Client: The surface this binder covers is a stretch of beta strand, with neighbouring loops and short helical segments, on the bacterial 3-hydroxyacyl-[acyl-carrier-protein] dehydratase FabZ. The design is a two-helix minibinder of 63 residues.

The target sequence is: MTVETAVLQSADIMKILETLPHRYPFLMVDRIVEIDGDRSAIGIKNVTANEPHFLGHFPNAPVMPGVLIIEGMAQTAGAICCMSMGGGVPQLVYFMTIDNAKFRKPVLPGDRLEYHVTKVKQRGNIWRFDCVAKVDEAKVAEATVSAMLVPREPS

The starting binder is: SALARLHERLLEMASEHAERVRAIIEEAEDAGDEAKLMELARQGYAFWNRFRDLEFEWLRRNQ

Backbone model:
Amino acid sequence: MTVETAVLQSADIMKILETLPHRYPFLMVDRIVEIDGDRSAIGIKNVTANEPHFLGHFPNAPVMPGVLIIEGMAQTAGAICCMSMGGGVPQLVYFMTIDNAKFRKPVLPGDRLEYHVTKVKQRGNIWRFDCVAKVDEAKVAEATVSAMLVPREPS
Amino acid sequence: SALARLHERLLEMASEHAERVRAIIEEAEDAGDEAKLMELARQGYAFWNRFRDLEFEWLRRNQ
């Protein structure tokens, strides 16, 4: 007996821009694929030499900063949480903790960076995601991110 | 470089922060204390935004 594989959703850049408040130069995800509700997804960033953070990290040896890899993981997790809520009021993602962070291999211009995010805990509007960044099937970074979704208020 | 040292320090501080607040977050979750959870979330948000802003300031100064 063959179990039919469910078709998972994806989000292109236009859907991401509708979903997340992040913009150049802090938007760290170009596309999200294999979206399973708010439970898991794979965010994709095409890392290029023409990104502003390479100016200062490291002038003659461009390496993507580890902080920005973690940011991409969080944006991917936040995006699928926001999309699962149906879009109404914009949601800010207030990151509460980042732990177990490890950087295993450098990420370079030319890499297709994948953010594999999996929800491991939810209590109300607080989420915890295990995140693994990969390039060419190799784990390059990992972190566990906890965050709270907060409705955006006019200031 | 100064940026690499900033990132190493950020990860150390993130781990120290998480260790410090984990039990407090769990206690507030168990109690349903939404005000405390919001306070902890705003602290984490401010922490992360500060380090992100420092990176942009560094980039601007080194153009």

Consultant: Every structure and binding verdict here comes from a computed model of the interface, not from measurement. Each mutant is compared with the parent sequence, meaning the best design so far.

Client: In the binder's first helix, A18 rests against target T97. What does A18D do?

Consultant: Predicted binding is about the same, so the parent sequence stays. The aspartate still meets T97, but lies near the like charge of target D99, and binder Y45 loses its backbone hydrogen bond to target F95. Neither seems to cost much.

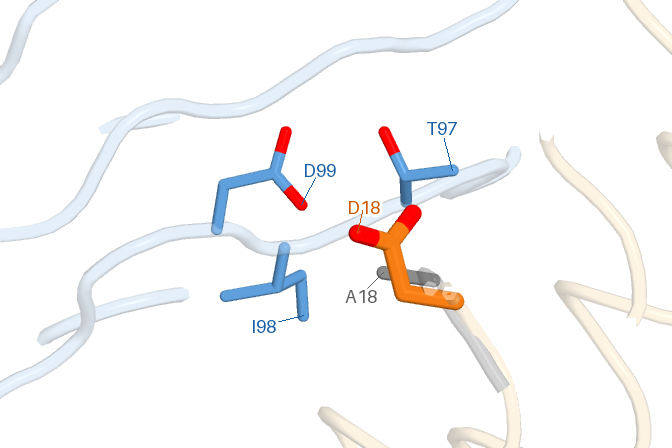
A18D beside target T97, I98 and D99, with the old side chain gray, the new one orange and target residues blue. Dashes in these pictures mark polar contacts in a single prediction; the description keeps to bonds found in a majority of the models.

Client: What about E29D/F56I? Binder E29 forms salt bridges with target K121 and R123, while F56, in the second helix, has no consistent partner.

Consultant: This mutant underperforms in silico and has no reliable placement on the target. Aspartate may be too short to keep those salt bridges, but either replacement could be responsible.

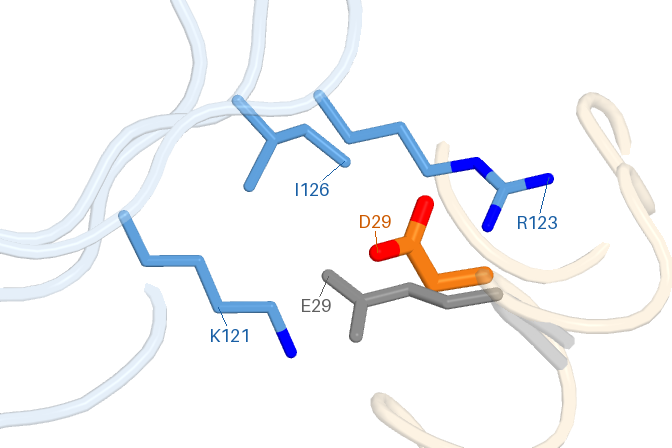
E29D with target K121, R123 and I126.

Client: Binder A14 only grazes target I98. How does A14S fare?

Consultant: It comes out level in silico and is not kept. The serine hydrogen-bonds to the I98 backbone, and binder L37 gains contact with target M148. The new bond may only repay the cost of taking a hydroxyl out of water.

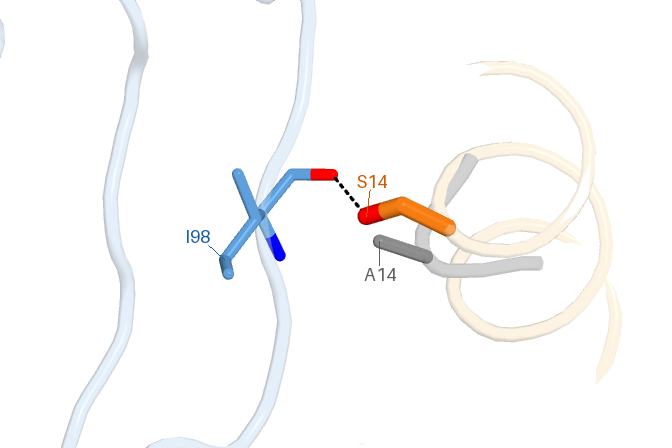
A14S beside target I98.

Client: And E55S? That second-helix glutamate lightly brushes target P65 and V67.

Consultant: The mutant is predicted to bind worse, and its position on the target becomes uncertain. Such faint starting contacts do not explain the loss, though serine may lack the reach this site needs.

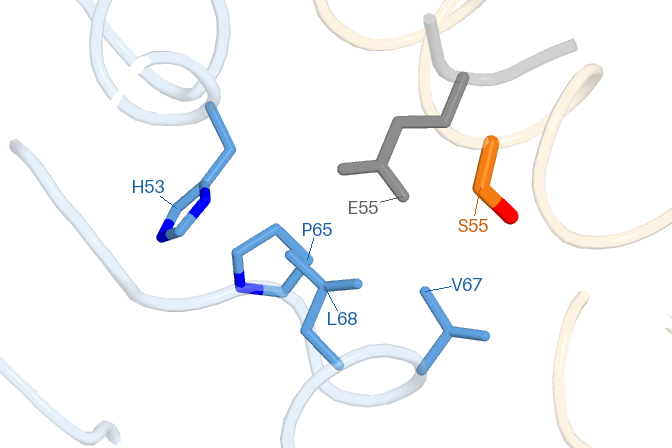
E55S with target H53, P65, V67 and L68.

Client: Near the binder's N-terminus, L3 makes no lasting contact with the target. What happens with L3P?

Consultant: It underperforms in silico, with no dependable bound arrangement. Proline cannot donate a backbone hydrogen bond, so it may disturb the start of the first helix.

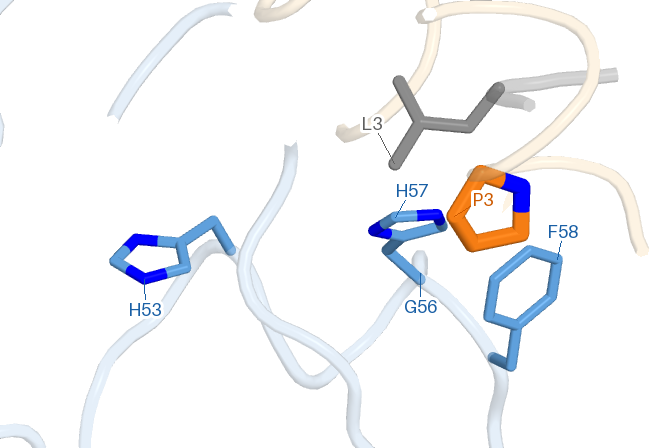
L3P laid onto the parent sequence's pose, near target H53, G56, H57 and F58.

Client: I25Y/F56D changes binder I25, which lies against target M96, and F56, which has no regular partner. What is the result?

Consultant: Worse predicted binding, and no clear docking position. Tyrosine could crowd the space by M96, or aspartate could be unwelcome where a hydrophobic ring sits. The pair does not separate these possibilities.

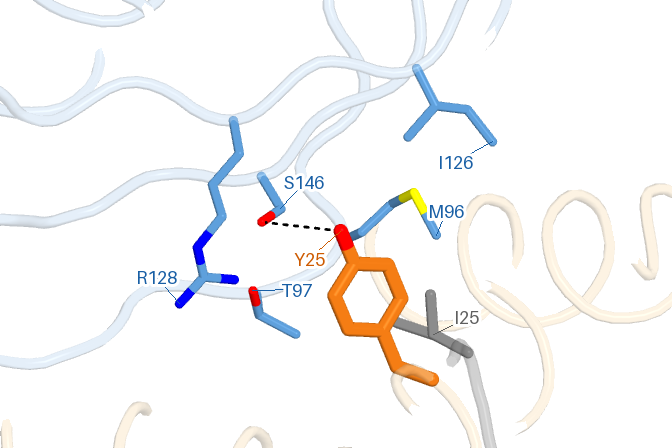
I25Y with target M96, T97, I126, R128 and S146.

Client: In the second helix, W48 nestles against target V67, I70, F95 and I98 and hydrogen-bonds to E71. How does W48Y compare?

Consultant: It outperforms the starting design in silico and becomes the parent sequence. Tyrosine contacts target F95, T97 and I98 and hydrogen-bonds to the I98 backbone, while binder E29 loses a backbone hydrogen bond to target R123. The smaller ring plausibly fits more easily along the strand while still offering both an aromatic face and a polar group.

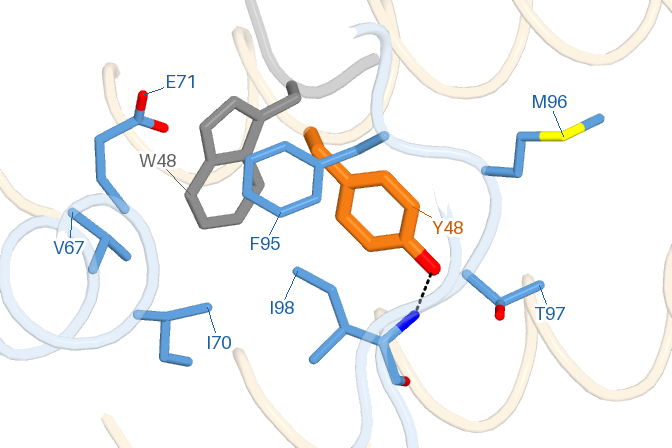
W48Y among target V67, I70, E71, F95, T97 and I98.

Client: On that background, take S15I/A18S. Binder S15 skims target I98, and A18 sits against T97.

Consultant: The pair is predicted to bind worse. Binder I15 scarcely reaches target A101, while S18 contacts T97 and I98 and bonds to the I98 backbone. The binder shifts, gaining contacts at its N-terminus, but its H7, L11 and Y48 lose their packing on target F103, A101 and F95, respectively. Those losses probably outweigh the gains.

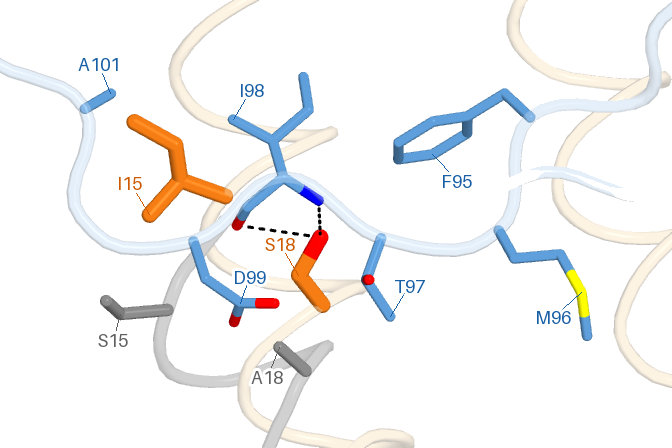
S15I/A18S with target F95, T97, I98, D99 and A101.

Client: What of H17F/R42A? Binder H17 has marginal contact with target M96, as R42 does with target Y94.

Consultant: Predicted binding is far worse, and no convincing complex emerges. These light contacts cannot account for so large a drop, and neither replacement can be singled out.

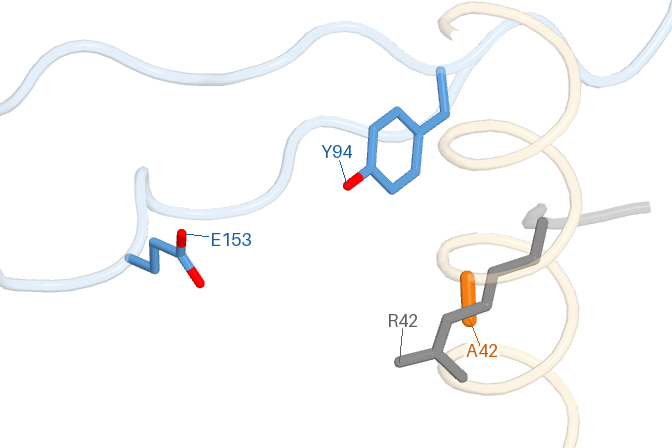
R42A near target Y94 and E153.

Client: In the parent sequence, E29 lies along target R123 and I126, and R52 along target F26 and V67. How does E29W/R52V do?

Consultant: It underperforms in silico. Tryptophan covers target K121, R123 and I126, and binder E26 gains a salt bridge to K121, but valine hardly reaches F26 or V67. The cause may be lost packing at position 52, lost charge at 29, or both.

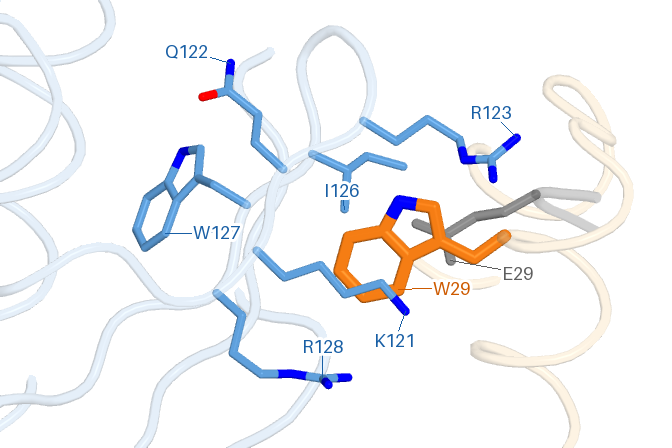
E29W with target K121, R123 and I126.

Client: A41, in the second helix, tucks against target Y94, M96 and M148. What does A41Y bring?

Consultant: A large fall in predicted binding, with no trustworthy pose. Alanine probably lets the helix approach these side chains closely, leaving no room for a tyrosine ring.

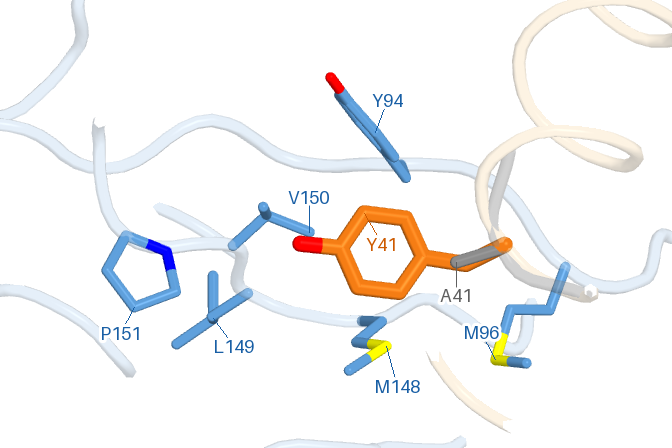
A41Y laid onto the parent sequence's pose, with target Y94, M96, M148 and V150.

Client: Binder D30 makes a salt bridge with target R123. Does D30E change anything?

Consultant: Predicted binding hardly moves, and D30 stays. The glutamate only just meets R123, which suggests that this particular salt bridge contributes little.

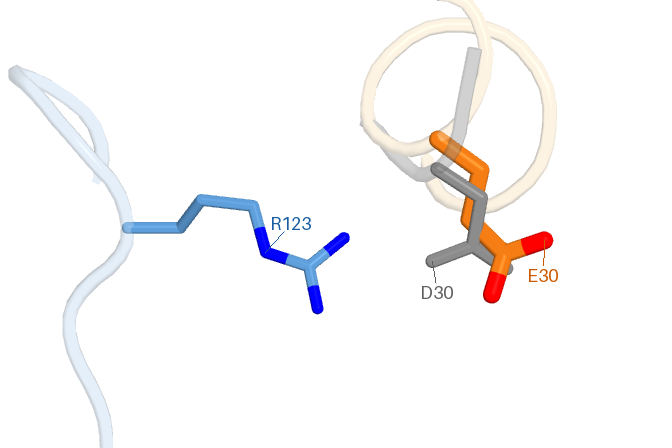
D30E beside target R123.

Client: Consider H7R/E29M. Binder H7 leans on target F103, and E29 on target R123 and I126.

Consultant: This mutant underperforms by a wide margin in silico and cannot be placed with confidence. Both replacements make the binder more positive, and methionine removes an acid beside R123. That could matter, but their effects are not separable.

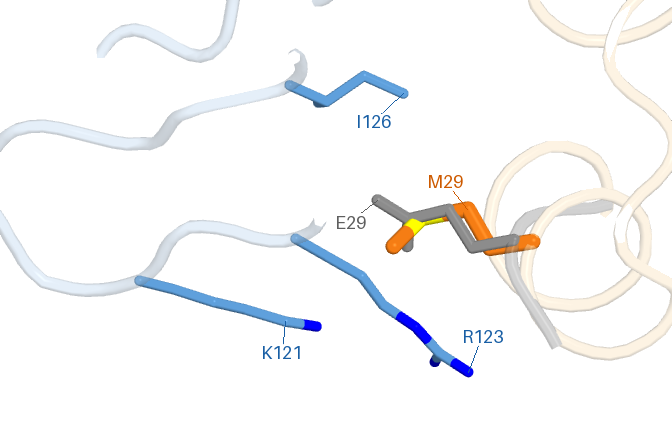
E29M laid onto the parent sequence's pose, near target K121, R123 and I126.

Client: Binder Y45, midway along the second helix, rests on target Y94. What about Y45Q?

Consultant: It is predicted to bind better, and joins W48Y in the parent sequence. Q45 makes a backbone-to-backbone hydrogen bond with target F95 and also bonds to that backbone through its side chain. An amide likely suits the exposed polar groups of this strand. Elsewhere, binder M38 and F56 gain contact with target Y94 and V67, while binder Y48 and Q63 lose packing against target I98 and F58.

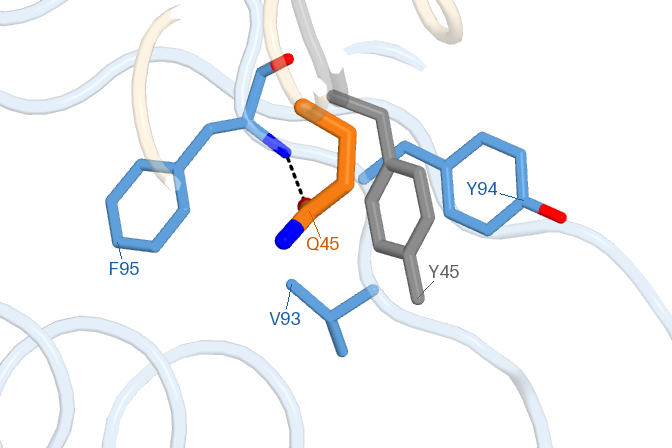
Y45Q with target V93, Y94 and F95.

Client: Binder L11 contacts target A101, K102 and F103, and F51 contacts target V67. How does L11G/F51L turn out?

Consultant: It outperforms the parent sequence in silico, so both replacements are carried forward. G11 and L51 keep only faint contact with A101 and V67. Binder A14 now presses on target I98, while F56 leaves V67. Less bulk may let the helices settle differently, but the contacts do not clearly explain the gain, and neither replacement earns the credit alone.

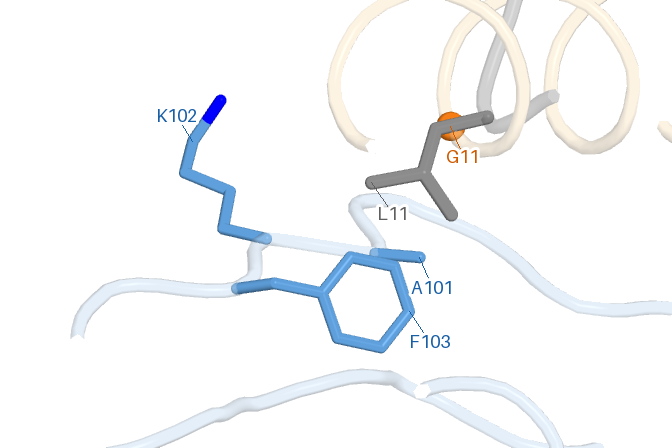
L11G beside target A101, K102 and F103.

Client: Binder S15 now sits at the fringe of target I98, D99 and N100. What happens with S15D?

Consultant: The prediction is essentially unchanged, so serine stays. Aspartate bonds to the N100 backbone, and binder E29 regains its backbone hydrogen bond to target R123. Repulsion from nearby D99 may cancel any benefit.

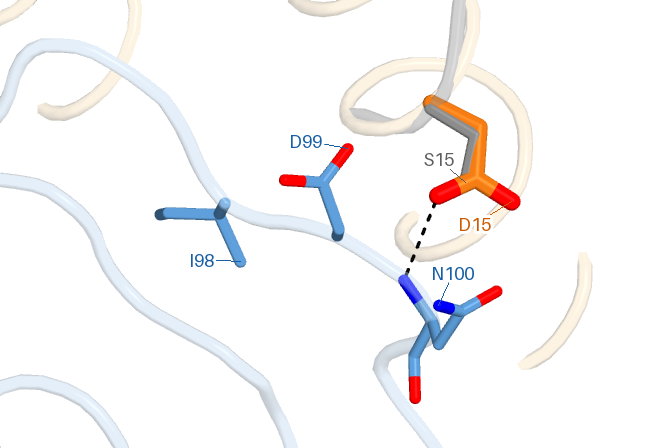
S15D with target I98, D99 and N100.

Client: And H7L, where the binder's histidine lies against target F103?

Consultant: It ties with the parent sequence in silico and is not adopted. Leucine also contacts F103, and the backbone bond from binder E29 to target R123 appears again. Either side chain seems able to cover the ring.

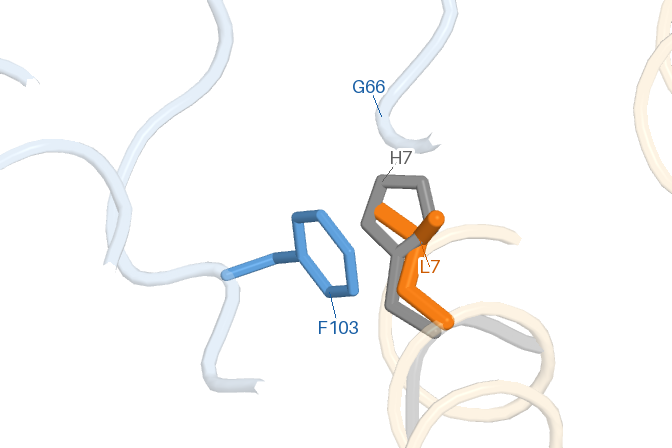
H7L with target G66 and F103.

Client: Early in the second helix, M38 touches target Y94 and V150. How does M38R compare?

Consultant: It is predicted to bind about as well, and methionine remains. Arginine lies against target M148 instead, and binder E29 again gains its backbone bond to target R123. Arginine's long hydrocarbon stem may stand in for methionine.

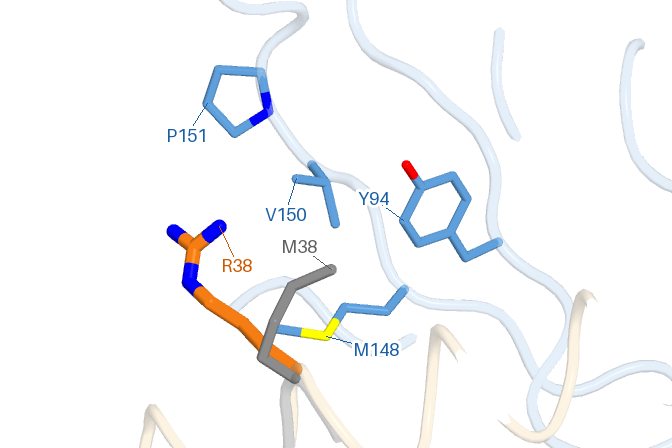
M38R among target Y94, M148, V150 and P151.

Client: Binder F47, also in the second helix, has no persistent target contact. What does F47M do?

Consultant: This mutant outperforms the parent sequence in silico and takes its place. Methionine reaches target I98, although binder Y48 gives up the hydrogen bond and packing it has by now with target E71. A flexible hydrophobic chain can probably reach a surface that the rigid ring misses.

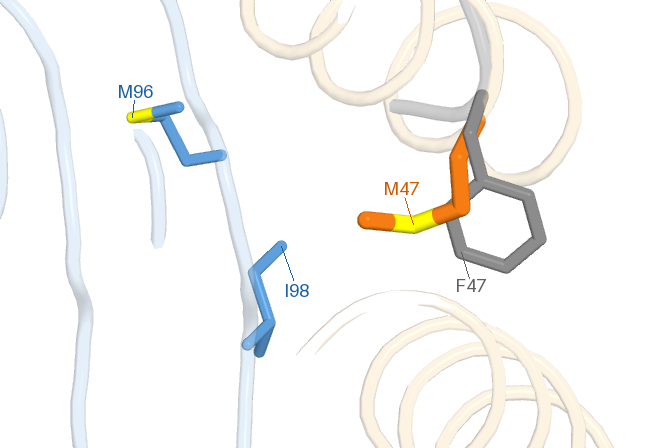
F47M beside target M96 and I98.

Client: Which design is best overall?

Consultant: The one carrying L11G/Y45Q/F47M/W48Y/F51L. It is predicted to bind far better than the start, with a confidently modelled interface.

Its sequence is: SALARLHERLGEMASEHAERVRAIIEEAEDAGDEAKLMELARQGQAMYNRLRDLEFEWLRRNQ

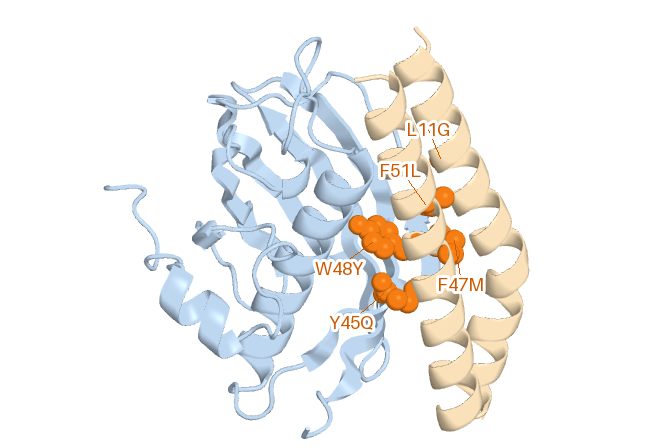
The whole final complex, with the target pale blue, the binder pale orange and side chains that differ from the start as orange spheres.

Client: So what does this target want from a binder?

Consultant: At the centre, the predictions favor side chains that fit the target strand from Y94 to I98: glutamine at binder position 45 to bond with the F95 backbone, methionine at 47 against I98, and tyrosine at 48. In the final model, that tyrosine contacts target V67 and F95 and bonds to the V67 backbone. Binder A14, A18, I25, L37, M38 and A41 supply the surrounding packing, and position 41 appears to need a small side chain. G11 and L51 are favored as a pair.

Around that centre, binder R22 pairs with target D99, and binder E29 and D30 with target R123. Binder R52 reaches target V67, E55 bonds to the backbone of target G66 and V67, and F56 lies against target H53, P65 and L68. The predictions favor keeping E55, and more tentatively E29, R52 and F56, whose replacements all come paired with others.

They argue against a bulky ring at binder position 41, proline at 3, and the combinations H17F/R42A and H7R/E29M. Positions 7, 30 and 38 tolerate some change, and an extra hydrogen bond at 14 or 15 does not in itself improve predicted binding.